# Mutating a minibinder against a nuclear transport factor 2 family protein

The target was a nuclear transport factor 2 family protein from *Halobacillus salinus*.

Target sequence: MTHQNLNITAPSDCNNAPKKEFIKDALVAFATSDVNFLKTATKENVRWEIVGTDSLQSQSELIDHLTQHPMDINELTIDSIITHGKTGAAKGTYQTTEGDLYHFCHFYHFVSAGKNVIQEITSYVIHQ

Starting binder sequence: QYFTEDEKILLDIIKTAIERAKKNPSEENYKLIRDLLKLLFDMRRERNGDDDDDFEDIIAYLFQ

Backbone model:
Amino acid sequence: MTHQNLNITAPSDCNNAPKKEFIKDALVAFATSDVNFLKTATKENVRWEIVGTDSLQSQSELIDHLTQHPMDINELTIDSIITHGKTGAAKGTYQTTEGDLYHFCHFYHFVSAGKNVIQEITSYVIHQ
Amino acid sequence: QYFTEDEKILLDIIKTAIERAKKNPSEENYKLIRDLLKLLFDMRRERNGDDDDDFEDIIAYLFQ
């Protein structure tokens, strides 16, 4: 199986903010179905709400979902990443290999402000 | 009172979300706006405490 060619654009300020860099890496891991990253990045009982689409209640369900519905995109553009306490948010777009453009906003709730382990994700993915 | 750079970025995201909700009213778009506003208020509350002017400052920014 061949890897999808994915162009990634991200804000330059991620390099000086470990939690912002972690969120960037998580976005890429979701886009590429990187199971090894996702297993270390999420709690076993992580919750993932894909608003209007699905609600997943565990790490195994999250990984199964990404394995069964891999993203078919060639561009991931991260416009902004914001962190505050145990919360992070990322906004951007992705473009499918078929040319469709989607806006996303993902909210991450971490186990603690000092640990990069995700307890809950709320995702908004809106066709443009 | 003025906004930090991160707060200005978040306010601009909220403006965009509001414009999208005007064009496509949906529960998903409304929930997104609520979640963005909650994050903004949490950031400002920690920085400013219980400042009653916060709400008016935010509304003025969003609609002016």

All structures and binding effects here were computed, and nothing was measured experimentally.

## Contacts along the binder's two interface helices

Trial 1 made Ile9Val + Leu10Phe + Glu46Tyr in the starting binder, the initial parent. Ile9 rested against target Ile82, Leu10 grazed it, and Glu46 hydrogen-bonded to target His84. The variant showed greatly reduced predicted binding. It could not be placed reliably on the target, leaving the responsible mutation unclear.

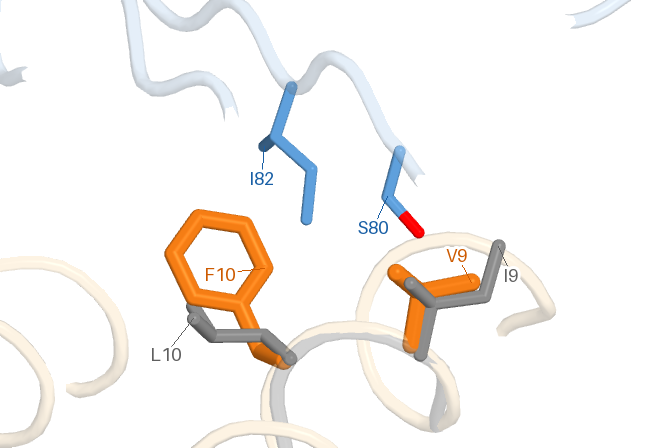
Ile9Val + Leu10Phe overlaid on the parent's pose, with old side chains gray, new ones orange, and target Ser80 and Ile82 blue. Only one of the repeated predictions is pictured each time, with dashes for its possible hydrogen bonds; some don't hold up in repeat predictions, and the text doesn't count them.

Trial 2, Ile9Phe + Asp35Leu + Glu46Tyr, revisited two of those positions and replaced Asp35, which touched target Phe107 and hydrogen-bonded to target Tyr124. The prediction was strongly affinity-reducing. No dependable complex emerged; leucine's inability to keep that hydrogen bond may have contributed.

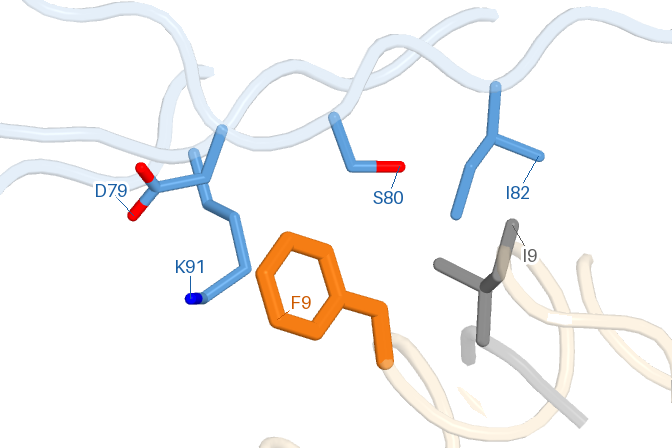
Ile9Phe near target Ser80, Ile82 and Lys91.

Trial 3 was Leu10Arg + Leu36Gln + Leu39Ile. These leucines lay by target Ile82, Phe107 and Thr87, respectively. The variant was predicted to be a far worse binder than the parent. Its position was uncertain, perhaps because arginine and glutamine brought polar groups to hydrophobic surfaces.

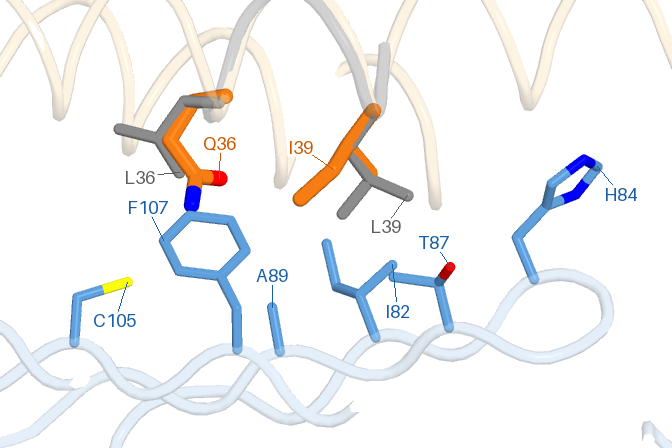
Leu36Gln + Leu39Ile overlaid on the parent's pose, near target Ile82, Thr87 and Phe107.

Trial 4, Asp6Glu + Leu10Gln, changed the binder's salt-bridge partner for target Lys20 and the leucine skimming target Ile82. Modelled binding fell sharply, with no trustworthy pose. Glutamate preserved the charge, so its extra length or the polarity of Gln10 could have been responsible.

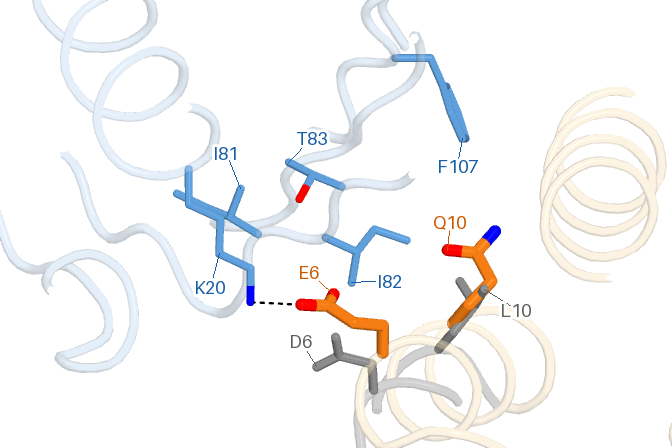
Asp6Glu + Leu10Gln near target Lys20 and Ile82.

Trial 5 was Asp6Tyr + Leu32Ile. Asp6 paired with target Lys20, while Leu32 nestled against target Cys105, Phe107 and Tyr124. The pair was computed to be strongly affinity-reducing, and docking was unreliable. Tyrosine lacks the charge for a salt bridge, and isoleucine's branching near the backbone may have fitted poorly.

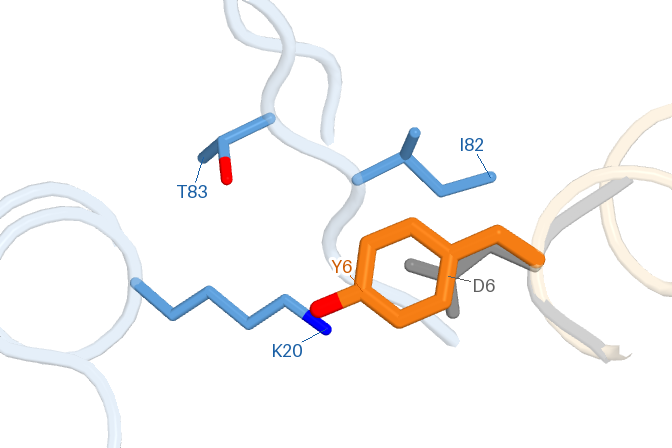
Asp6Tyr overlaid on the parent's pose, near target Lys20 and Ile82.

Trial 6, Arg20Leu + Asp35Leu, replaced the binder's arginine against target His103 and its hydrogen-bond partner for target Tyr124. The variant was expected to bind far worse than the parent. Its placement was unresolved, as with the earlier Asp35Leu variant, again suggesting a role for that bond.

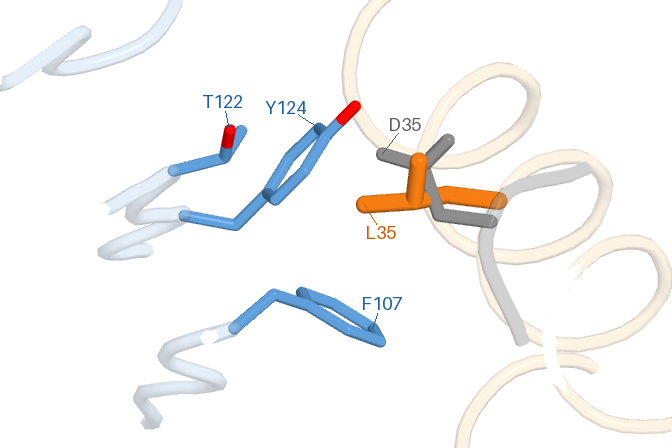
Asp35Leu near target Phe107, Thr122 and Tyr124.

Trial 7 was Leu10Ile + Leu32Arg, at the light contact with target Ile82 and the patch of target Cys105, Phe107 and Tyr124. Predicted binding was much reduced, without a credible complex. Burying a charge against that largely nonpolar patch would probably be costly.

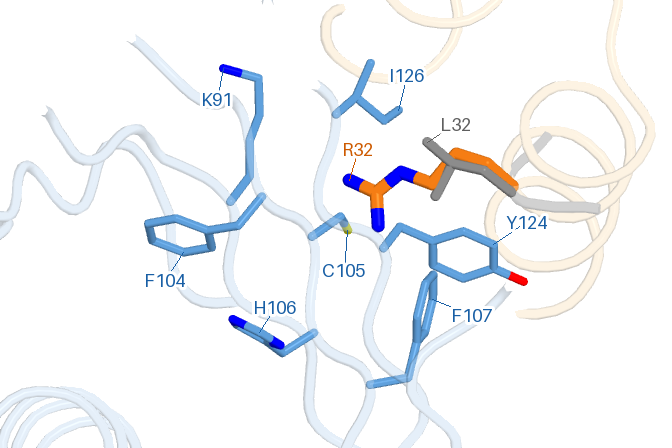
Leu32Arg overlaid on the parent's pose, near target Cys105, Phe107 and Tyr124.

Trial 8 made Leu32Ala + Asp35His + Asp42Leu. Leu32 and Asp35 both met target Phe107 and Tyr124, and Asp42 shared a backbone hydrogen bond with target His84. The set was modelled as strongly affinity-reducing. No convincing pose was found, possibly because alanine left the patch under-filled.

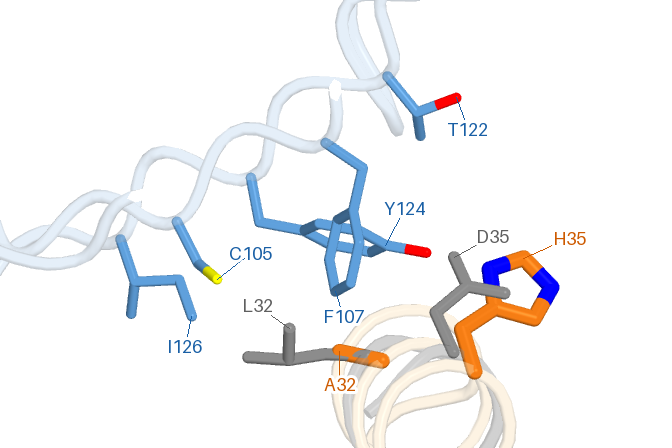
Leu32Ala + Asp35His overlaid on the parent's pose, near target Cys105, Phe107 and Tyr124.

Trial 9 was Arg20Gly + Asn29Gln + Leu39Ile. Binder Arg20 leaned on target His103, Asn29 brushed target Ile126, and Leu39 met target Thr87. The variant was a worse predicted binder than the parent. Ile39 reached target Ile82, Thr87 and Phe107, and Gln29 stayed marginal, but Gly20 had no lasting contact. That loss, or glycine's tendency to loosen helices, may have outweighed the wider packing.

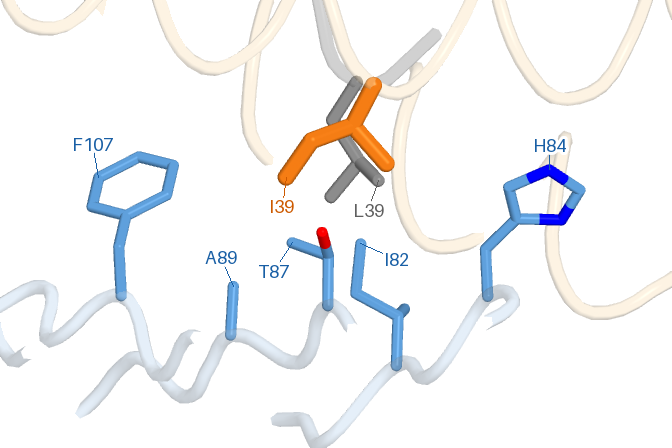
Leu39Ile near target Ile82, Thr87 and Phe107.

Trial 10, Ile13Asn + Arg20Thr + Met43His, altered binder residues touching target Lys91, His103 and the Ile82/His84 pair, respectively. Computed binding dropped steeply, and the binder's location was uncertain. Replacing two hydrophobic side chains with polar ones plausibly weakened packing.

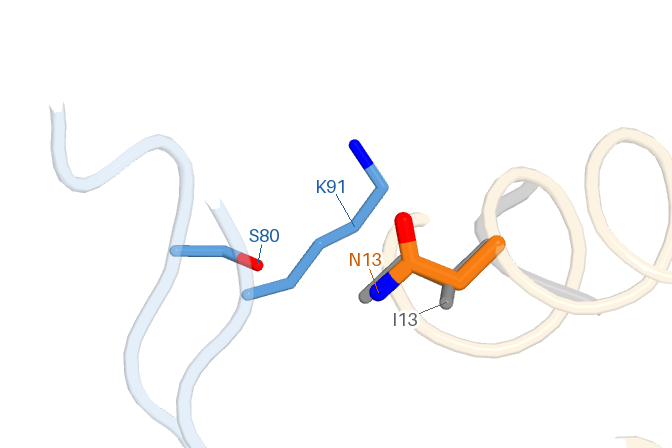
Ile13Asn near target Ser80 and Lys91.

## Around target Tyr124 and His84

Trial 11 was Lys31Asn + Leu32Asp. Lys31 lay along target Tyr124 and hydrogen-bonded to it, beside Leu32 on the target's Cys105/Phe107/Tyr124 patch. The pair was predicted to be strongly affinity-reducing, with no reliable pose. Like the other replacements for Leu32, aspartate probably could not reproduce its nonpolar fit.

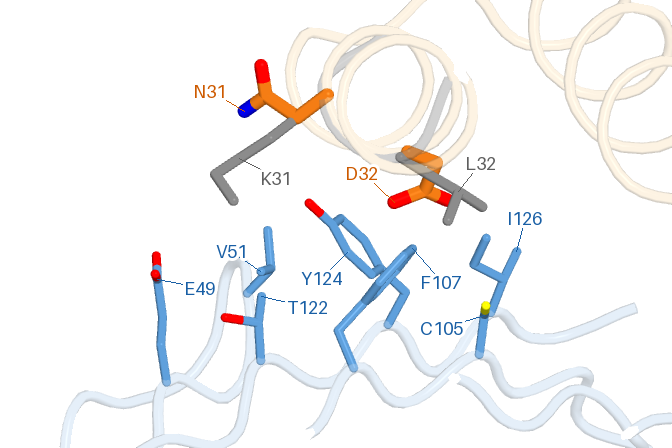
Lys31Asn + Leu32Asp overlaid on the parent's pose, near target Cys105, Phe107 and Tyr124.

Trial 12 made Glu28Phe + Leu39Phe + Met43Ile. Glu28 touched target Val51 and Gly52, Leu39 target Thr87, and Met43 target Ile82 and His84. The variant was a better predicted binder and became the parent. Phe28 contacted target Val51, Tyr124 and Ile126, while Phe39 spread over target Ile82, His84, Thr87, Gly88 and Ala89. Ile43 retained only target His84. Broader nonpolar coverage probably helped, although no mutation was isolated.

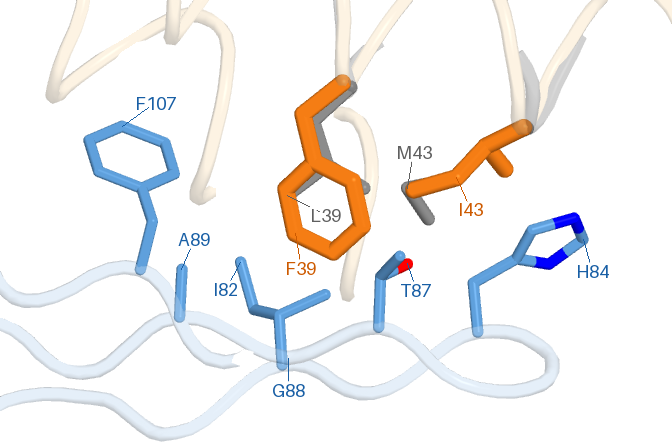
Leu39Phe + Met43Ile near target Ile82, His84, Thr87 and Ala89.

Trial 13 was Arg20Asp + Leu36Trp + Phe39Ser. In the new parent, binder Arg20 touched target Ile126, Leu36 met target Phe107, and Phe39 covered the surface around target Thr87. The variant showed greatly reduced predicted binding and could not be positioned with confidence. Serine may have left a gap, and tryptophan may have crowded target Phe107.

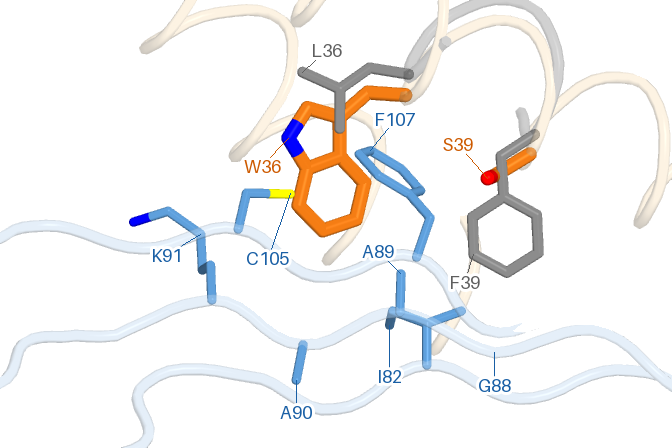
Leu36Trp + Phe39Ser near target Ile82, Ala89 and Phe107.

Trial 14, Phe28Trp + Lys31Gly + Asp35Glu, changed three binder neighbors of target Tyr124: Phe28 rested on it, and Lys31 and Asp35 hydrogen-bonded to it. The set was computed to be affinity-reducing. Trp28 added target Val125, but Gly31 kept only a backbone hydrogen bond, and Glu35 touched target Phe107 and Tyr124 without hydrogen bonding. The diminished hold on that tyrosine probably outweighed the larger ring.

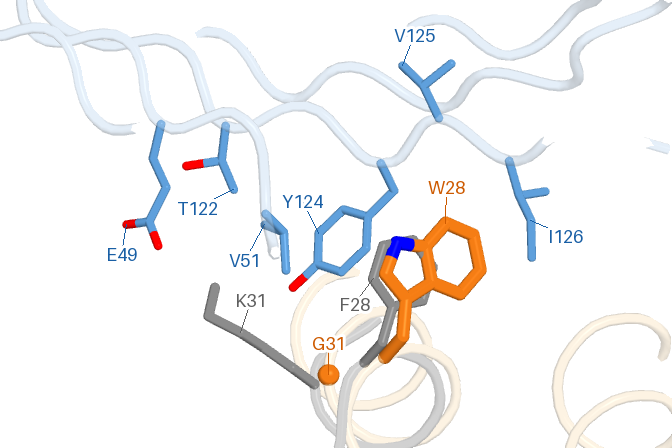
Phe28Trp + Lys31Gly near target Val51, Tyr124, Val125 and Ile126.

## The margins of the interface

Trial 15 was Glu5Asp + Ile9Val + Phe28Leu. Glu5 had no persistent contact, Ile9 met target Ile82, and Phe28 met target Val51, Tyr124 and Ile126. The variant was predicted to bind about as well as the parent, which was retained. Asp5 stayed free, and Val9 and Leu28 kept the same partners, suggesting that smaller hydrophobic residues sufficed. Binder Lys31 lost a hydrogen bond to target Tyr124, while Asp35 gained packing against that residue.

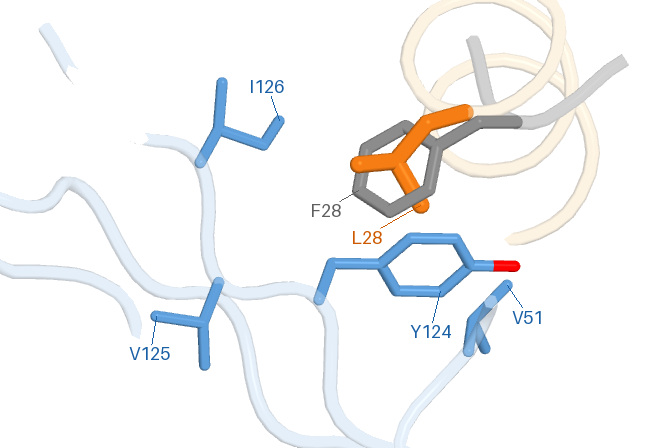
Phe28Leu near target Val51, Tyr124 and Ile126.

Trial 16 made Asn24Glu + Glu46Asp. Asn24, in a binder loop, had no sustained target contact; Glu46 lay against target His84 and hydrogen-bonded to it. The variant showed improved predicted binding and was kept. Glu24 remained unengaged, Asp46 preserved both interactions, and binder Lys31 newly touched target Val51. These small contact changes did not clearly explain the gain.

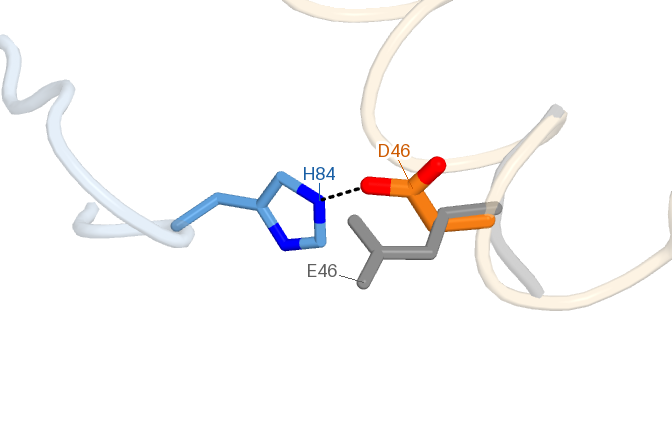
Glu46Asp beside target His84.

## What this target wants from a binder

The best design came from trial 16 and carried Asn24Glu + Glu28Phe + Leu39Phe + Met43Ile + Glu46Asp. It had a confidently modelled interface and was predicted to bind better than the start.

Final binder sequence: QYFTEDEKILLDIIKTAIERAKKEPSEFNYKLIRDLLKFLFDIRRDRNGDDDDDFEDIIAYLFQ

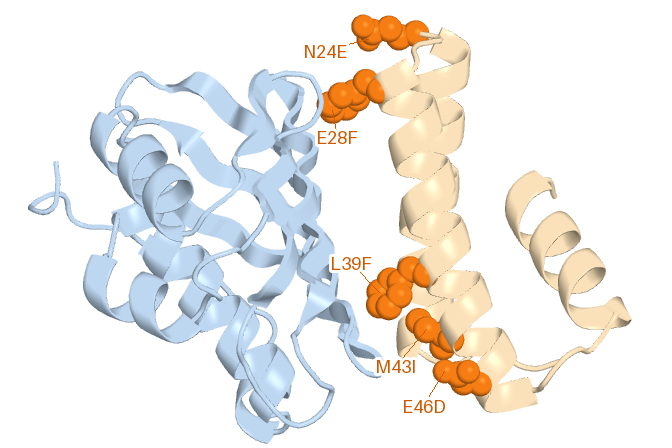
The final complex, with the target pale blue, the binder pale orange, and side chains differing from the start as orange spheres.

The predictions favor hydrophobic coverage of the target's strands. On the binder, that means Leu32 and Leu36 against target Phe107, Phe39 across target Ile82 to Ala89, and phenylalanine or leucine at position 28 by target Val51, Tyr124 and Ile126. Binder Ile9 (or valine) and Leu10 cover target Ile82, with Ile13 against target Lys91 and Ile43 against target His84.

They also favor polar partners around that core: binder Asp6 for target Lys20, Lys31 and Asp35 for target Tyr124, and Asp46 for target His84. Binder Arg20 offers a long side chain against target Ile126.

The predictions argue against charged, smaller or differently branched residues at binder position 32, polar replacements for the other hydrophobic contacts, shortening Arg20, and stripping the hydrogen bonds to target Tyr124. Because every trial combined mutations, each single-position preference remains an inference.